The target is VapC from Actinomycetota, a ribonuclease. Its binding site spans several helices, short strands and connecting loops, and mixes nonpolar patches with charged side chains and exposed backbone.

Target sequence: MDSTPAANRGARHDRARERQASDCRRSCRGPRRVTTYVDSSALIKLYVREADSADAAEILNADPVLVTSWLTHVEVRRNLARLLEGVTLRRAQEVFEHDLDCMAMVNPDERMWRAAADIAEHLGVRTLDAVHLGTAQHLRIPSLTFCTFDLRQGQAARQLGMHVLGC

Starting minibinder sequence: MSRRRRRRRRRRRRILSALARRLAAFRELIAEADPESRRILEELIERLEEIYDSYLENGGDPFSEREEFLEELEA

Predicted structure:
Amino acid sequence: MDSTPAANRGARHDRARERQASDCRRSCRGPRRVTTYVDSSALIKLYVREADSADAAEILNADPVLVTSWLTHVEVRRNLARLLEGVTLRRAQEVFEHDLDCMAMVNPDERMWRAAADIAEHLGVRTLDAVHLGTAQHLRIPSLTFCTFDLRQGQAARQLGMHVLGC
Amino acid sequence: MSRRRRRRRRRRRRILSALARRLAAFRELIAEADPESRRILEELIERLEEIYDSYLENGGDPFSEREEFLEELEA
């Protein structure tokens, strides 16, 4: 996967940014500007058929501005390899890698790792689930939505004050 | 084929609009962010700008391969 060219991004984005802000102030009808953090349990459903895959697709396709962790890359690749084989596995991997080119990937920083440790200790979720929660918590984005299909992780996210989709 | 092309163009326009709105929202957040949160927001903004530019340059629908894959699974 080659990196995206670094053409004159700044110049084009500066002009678009200025006009977009002005227009939004005049006529805002939509819901609040919500960012969705996607846990691996939700994302995997797009590449392996499960009973709730249609629900996952509806949620994730409705918000094209998705954020997740590089931990998700590892988790989905592992689970695809466990659940699929042969041509199907290779196709799922190709589609997954292509989808990541349209997402924002975060590397957890020290604050996020420390938050994950506190969450795992006090809310009783699995280690990797806690890393996703700690990462989402310390993005510090108002009205962040946490998307998971894991009931315990969803309960923990609500206890941390996040809006939850998926469960 | 023409229906698939129209669907892809409509989805692309929606994505570009959503990205522009999200970029504006993130830029507003930066003004009040502490240094560590600012760094994260700057990385997110840069990534979203790259995604936005990719949609402008390529003209494609990023979900088309997944839709084909899922249809193959249902068949």
């Amino acid at each position: 996967m080659d990196s995206t060219p670094a053409a004159n991004r700044g110049a084009r984005h500066d002009r678009a940014r200025e006009r977009q802000a002005s227009d939004c102030r005049r006529s805002c009808r939509g819901p609040r500007r919500v960012t969705t953090y996607v846990d691996s349990s939700a994302l995997i459903k797009l590449y392996v058929r499960e009973a709730d895959s249609a629900d996952a697709a509806e949620i994730l396709n409705a918000d094209p501005v998705l954020v997740t962790s590089w931990l998700t890359h590892v988790e989905v690749r592992r689970n695809l390899a466990r659940l699929l084989e042969g041509v199907t596995l290779r196709r799922a991997q190709e589609v997954f890698e292509h989808d990541l080119d349209c997402m924002a990937m975060v590397n957890p920083d020290e604050r996020m790792w420390r938050a994950a440790a506190d969450i795992a200790e006090h809310l009783g979720v699995r280690t990797l689930d806690a890393v996703h929660l700690g990462t989402a918590q310390h993005l510090r984005i108002p009205s962040l939505t946490f998307c998971t299909f894991d009931l315990r992780q969803g309960q923990a996210a609500r206890q941390l004050g996040m809006h939850v989709l998926g469960c | 084929m023409s229906r698939r092309r129209r669907r892809r163009r409509r989805r692309r326009r929606r994505i570009l609009s959503a990205l522009a709105r999200r970029l504006a929202a993130f830029r507003e957040l930066i003004a009040e962010a502490d240094p560590e949160s600012r760094r994260i927001l700057e990385e997110l903004i840069e990534r979203l700008e790259e995604i936005y530019d990719s949609y402008l340059e390529n003209g494609g629908d990023p979900f088309s391969e997944r839709e084909e894959f899922l249809e193959e699974l249902e068949a």

The binder has 75 residues in three helices. The first lies against target P64, V65 and I141, the second runs past target C102 to A104, and the third meets target Y47, R91 and V95. All structures and binding effects here are model predictions, and experiments might show otherwise. Each mutant is made from the best design so far, the incumbent, and compared with it. Swaps always refer to binder residues.

## Mutant 1: Y55F

Y55F is expected to help, and it becomes the incumbent. The tyrosine in helix 2 only grazes target C102, and the phenylalanine makes no steady contact in this mutant. Dropping the hydroxyl may suit a largely nonpolar neighborhood, but the contacts do not explain the gain.

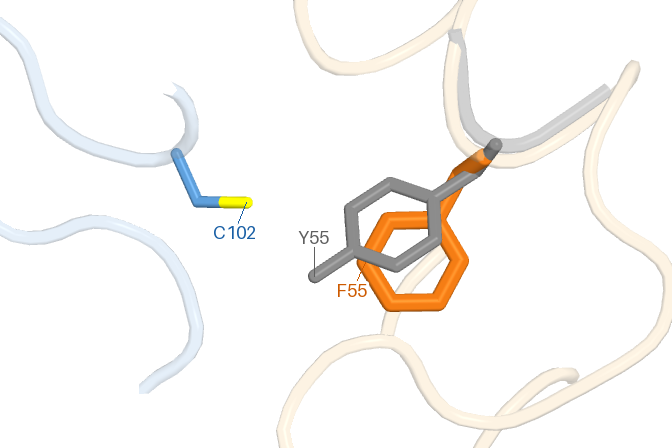
Y55F beside target C102, with the old side chain in gray, the new one in orange and the target in blue. Only one of the repeated predictions is pictured each time, with dashes for its possible hydrogen bonds; the text goes by what most predictions agree on, which may be fewer bonds.

## Mutant 2: D34M

With D34M, the design is far less likely to bind, by the model, and the swap is dropped. The loop aspartate forms a salt bridge with target R111, which uncharged methionine cannot replace. The mutant has no reliable placement on the target, suggesting that the charge pair, or the loop shape that aspartate supports, matters.

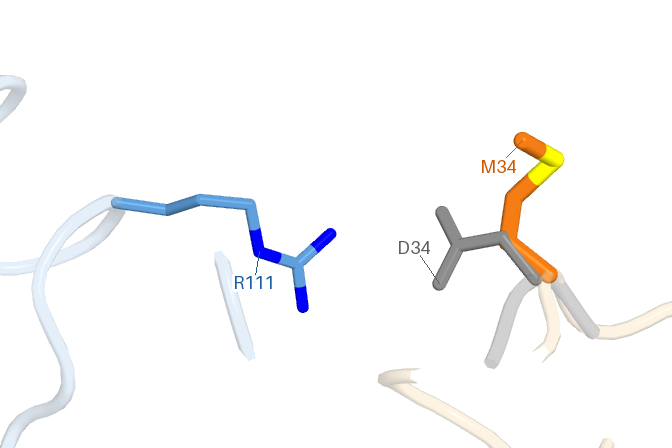
D34M near target R111, with the mutant laid onto the incumbent's pose.

## Mutant 3: R13G and P62D

R13G and P62D together are expected to hurt, so the incumbent stays. Binder position 13 has no lasting target contact before or after. In the loop before helix 3, P62 rests on target C102, whereas the aspartate hydrogen-bonds to target H98 and the binder shifts. Glycine may loosen helix 1 and losing proline may loosen the loop, but these effects cannot be separated.

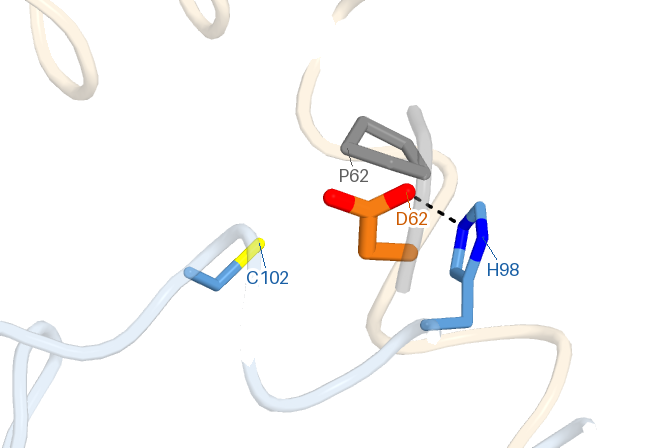
P62D with target H98 and C102.

## Mutant 4: L41E and P62D

Pairing L41E with P62D is expected to hurt greatly, and neither is kept. In the incumbent, L41 brushes target I141 and P62 sits against target C102; the mutant cannot be placed with confidence. Both swaps put negative charge near nonpolar target residues, a plausible cost, though neither is tested alone.

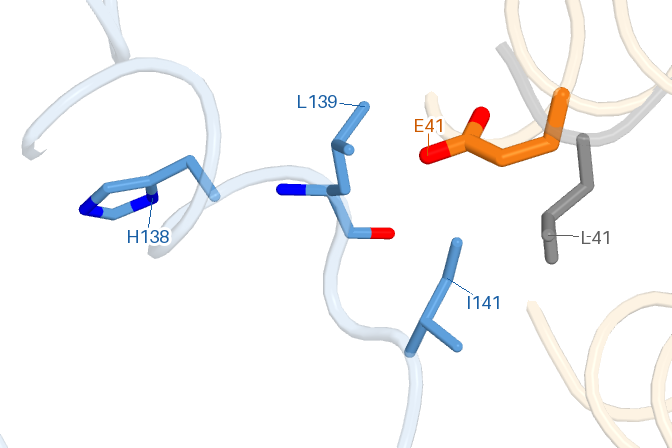
L41E overlaid on the incumbent's pose, near target H138, L139 and I141.

## Mutant 5: F63Y

F63Y leaves the design about as likely to bind, by the model, and is not adopted. Either ring lies against target C102 from the binder loop, and tyrosine adds hydrogen bonds to the backbone of target P64 and C102. These bonds may only repay the cost of taking the hydroxyl out of water.

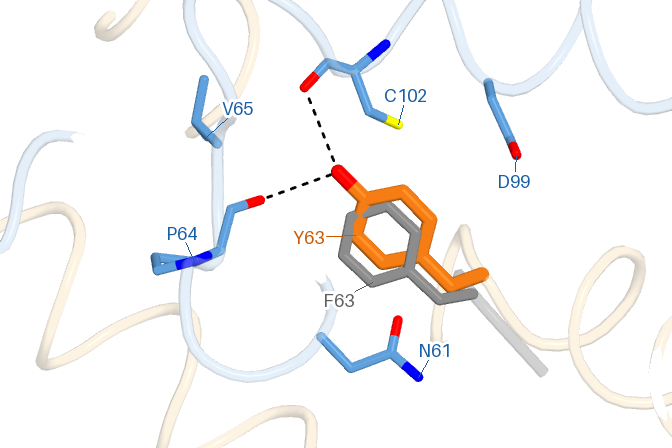
F63Y among target N61, P64, V65, D99 and C102.

## Mutant 6: E36L and A75D

The mutant carrying E36L and A75D is much less likely to bind, by the model, and is set aside. Binder E36, in helix 2, forms a salt bridge with target R111 while lying near the like charge of target D109. The binder's terminal A75 just reaches target R49. No dependable pose emerges for the mutant, so the loss cannot be assigned to the missing bridge or to either swap.

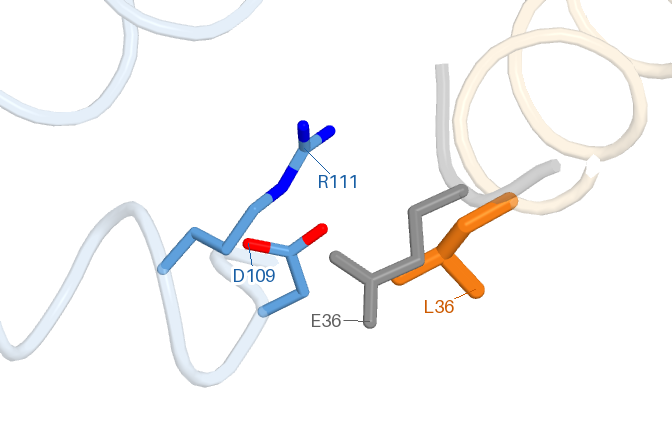
E36L superimposed on the incumbent's pose, with target D109 and R111.

## Mutant 7: R14Y and L70R

R14Y with L70R makes binding more likely, by the model, and both are carried forward. In helix 1, an arginine with no steady partner gives way to a tyrosine that hydrogen-bonds to the backbone of target A62 and leans on target P64. In helix 3, leucine's nonpolar contact with target L46 is replaced by arginine's hydrogen bonds to the backbone of target K45 and L46. Both new side chains are long enough to reach exposed backbone, and either could account for the gain.

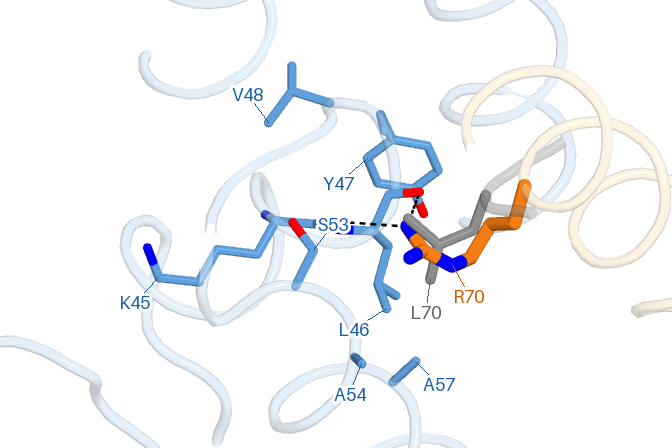
L70R with target K45 to V48, S53, A54 and A57.

## Mutant 8: E65K and L73H

E65K and L73H, both in helix 3, are expected to hurt as a pair and are discarded. Lysine settles against target H98, which the glutamate only skims. Histidine gives up leucine's contact with target V48 for glancing contact with target R49 and T88. The binder moves, its R66 leaves target Y47 and V95, and its R70 loses the bond to target K45, suggesting a less well seated helix.

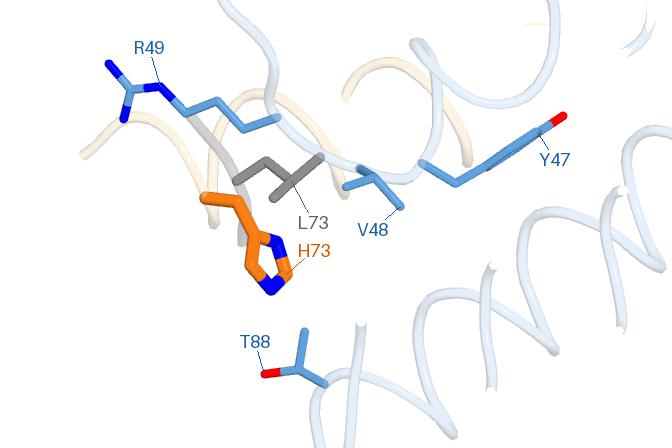
L73H with target Y47, V48, R49 and T88.

## Mutant 9: E72Q

E72Q is expected to make little difference, and the incumbent stands. The glutamate in helix 3 forms a salt bridge with target R91, while the neutral glutamine finds no stable partner. The bridge appears dispensable, as is common for charge pairs exposed to water.

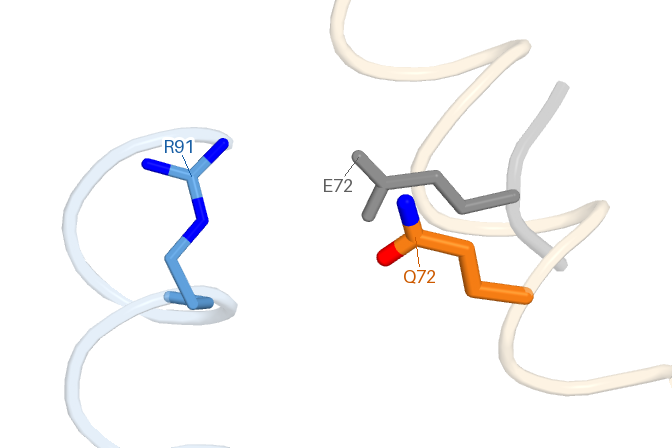
E72Q beside target R91.

## Mutant 10: F69D

F69D makes the design far less likely to bind, by the model, so the phenylalanine stays. Its ring, on helix 3, nestles among target Y47, R91, A92 and V95. With aspartate, the model finds no convincing pose. A short, charged side chain probably cannot cover this largely nonpolar patch, even with an arginine nearby.

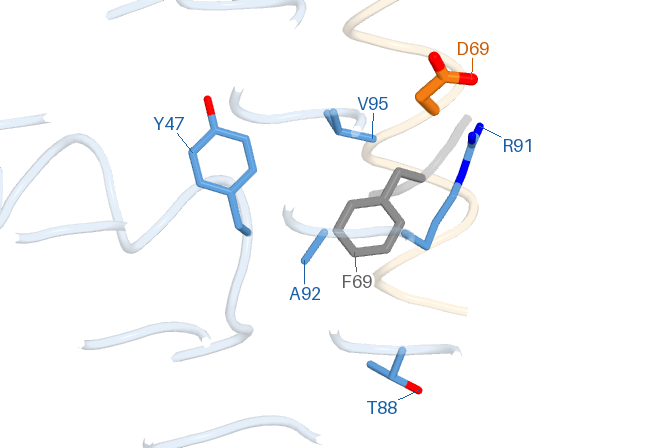
F69D with target Y47, T88, R91, A92 and V95.

## Mutant 11: E65S

E65S is expected to hurt and is not retained. The glutamate lightly touches target V95 and H98, and serine keeps only the slight contact with V95. The pose changes: binder F63 gains contact with target P64, but binder S37 leaves target R140 and binder R66 leaves target Y47. The glutamate may therefore act indirectly, by helping to position helix 3.

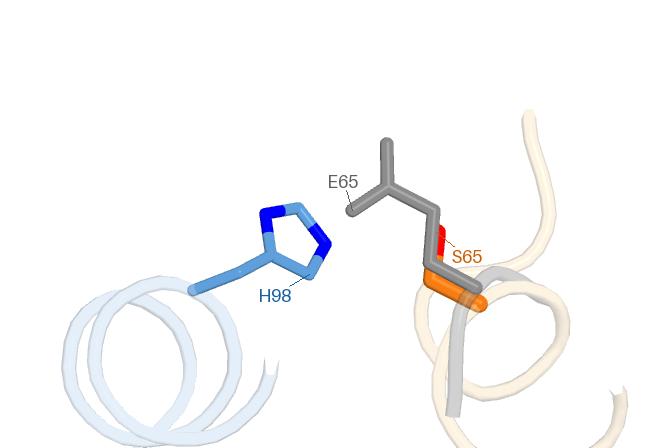
E65S beside target H98.

## Mutant 12: R22K and F63Y

Together, R22K and F63Y are expected to help, and this mutant becomes the incumbent. In helix 1, lysine keeps arginine's salt bridge with target D63, but hydrogen-bonds to the backbone of target V65 instead of V34. The tyrosine again bonds to the backbone of target P64 and C102.

Elsewhere, binder I51 gains contact with target V65, while binder Y14, R47 and P62 lose contacts with target P64, L100 and C102, respectively. Since F63Y alone is neutral on an earlier incumbent, the gain may come from lysine or from the combination.

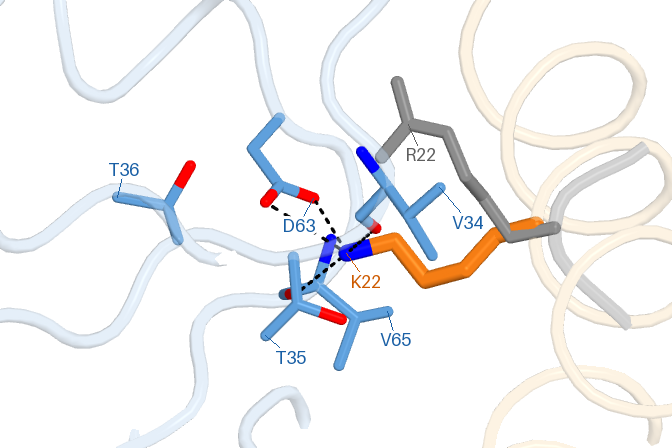
R22K with target V34, T35, T36, D63 and V65, the old binder laid onto the new pose.

## Mutant 13: L29Y and E36M

L29Y plus E36M is expected neither to help nor to hurt, and the incumbent is unchanged. In helix 1, tyrosine keeps leucine's contact with target P142 and adds target I141. Methionine still lies along target R111 without the salt bridge, and binder R47 regains its bond to the backbone of target L100. Gains may offset the loss, or the bridge may matter little.

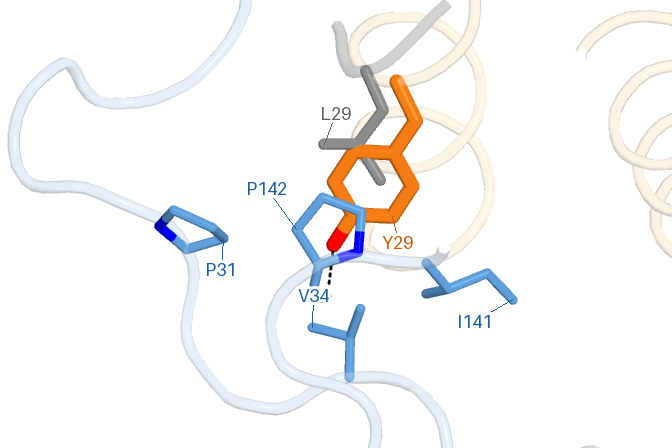
L29Y with target P31, V34, I141 and P142.

## Mutant 14: Y14R and A25Q

With Y14R and A25Q, binding is less likely, by the model, and both are dropped. Returning to arginine removes the hydrogen bond to the backbone of target A62. Farther along helix 1, glutamine reaches target V34 where alanine has no steady contact, and binder R47 recovers its bond to target L100. The result fits a useful role for binder Y14 without isolating it.

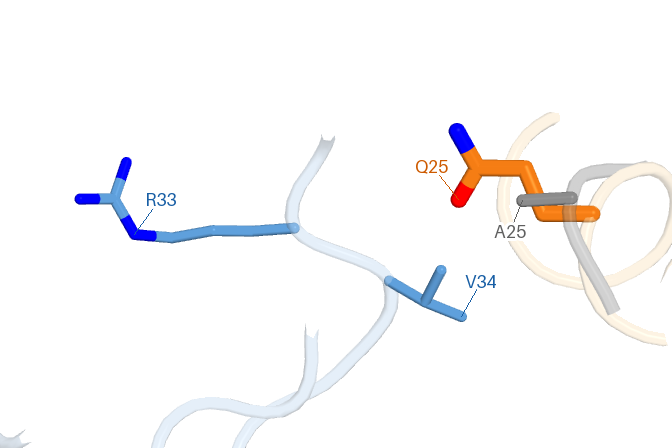
A25Q beside target R33 and V34.

## Mutant 15: L44P and E65Y

L44P with E65Y is expected to hurt badly, and the incumbent holds. The leucine skims target A104, V106, L139 and I141, whereas proline presses against target A104 to V106. Tyrosine meets target H98 more fully than glutamate does. However, the binder shifts, and despite some new contacts, helix 1 loses its bonds to the backbone of target A62 and V65. Proline lacks a backbone amide hydrogen and may distort helix 2, although replacing binder E65 could also contribute.

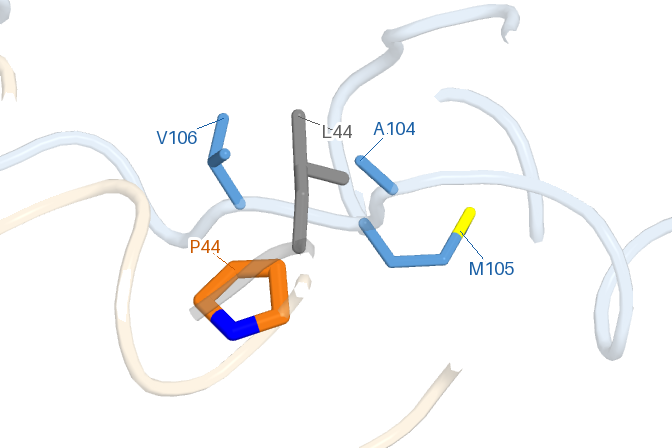
L44P with target A104, M105 and V106, the old binder overlaid on the new pose.

## Mutant 16: L41N and E74M

By the model, L41N and E74M leave the chance of binding about the same, and neither is taken up. Asparagine trades a faint contact with target I141 for a hydrogen bond to the backbone of target L139. Methionine lies against target R49, which glutamate scarcely reaches. Further contacts appear, including a salt bridge from binder D34 to target R140, yet they bring no clear benefit.

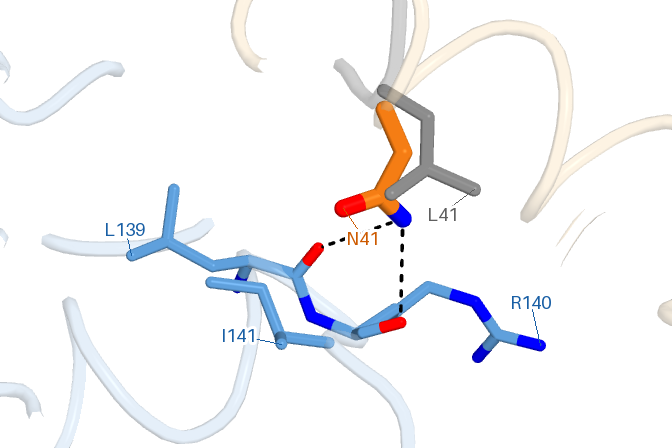
L41N with target L139, R140 and I141.

## Mutant 17: I45V

I45V is expected to be neutral, so the incumbent remains. Neither side chain, in helix 2, holds a target contact, and the loss of a methyl group seems tolerated. Binder K22 and L41 pick up contacts with target V34 and I141, respectively, to little effect.

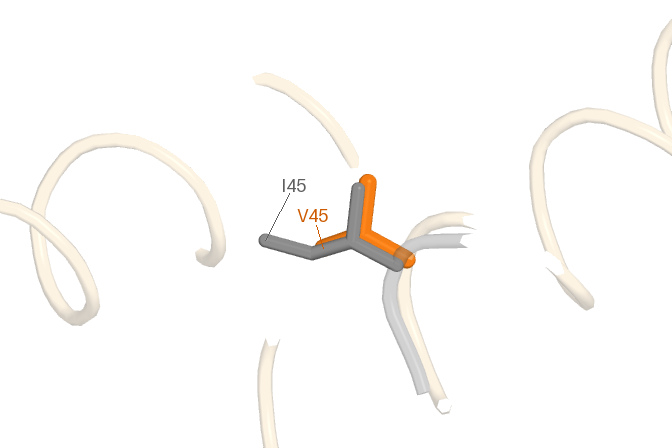
I45V, with no target residue close enough to be drawn.

## The final design

The best design overall is mutant 12, which carries R14Y, R22K, Y55F, F63Y and L70R. By the model, it is far more likely to bind than the starting design, and its interface is predicted with confidence.

Final sequence: MSRRRRRRRRRRRYILSALARKLAAFRELIAEADPESRRILEELIERLEEIYDSFLENGGDPYSEREEFREELEA

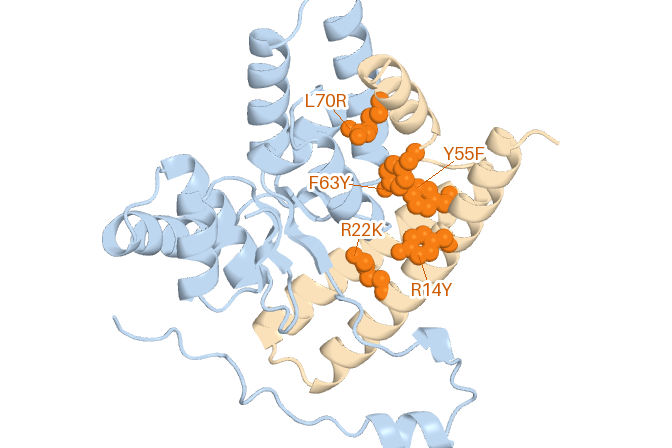
The final complex, with the target in pale blue, the binder in pale orange and side chains that differ from the start as orange spheres.

## What the target favors

The predictions favor nonpolar cover for the target's nonpolar patches. The clearest case is the aromatic ring of binder F69 against target Y47, A92 and V95. In the final model, binder I15, A18, L19, L48, I51 and F55 cover the region around target P64, V65 and C102, while binder F26 and L29 meet target I141 and P142. Most of these positions are never varied, but phenylalanine is preferred to tyrosine at 55.

They also favor long side chains that hydrogen-bond to target backbone: tyrosine at binder positions 14 and 63, arginine at 70, and lysine at 22, which also pairs with target D63. These swaps arrive in pairs, so their individual worth is uncertain. Binder R47 and R66, both unvaried, add a bond to the backbone of target M103 and a salt bridge to target D99, respectively.

Among the binder's acidic residues, the predictions support keeping D34 and E65, whereas the charge at 72 appears optional. They argue against aspartate at 69 and, from paired swaps only, against aspartate at 62, glutamate at 41 and proline within helix 2. Added contacts alone do not ensure better predicted binding, and every mutant that shifts the binder's pose fares worse.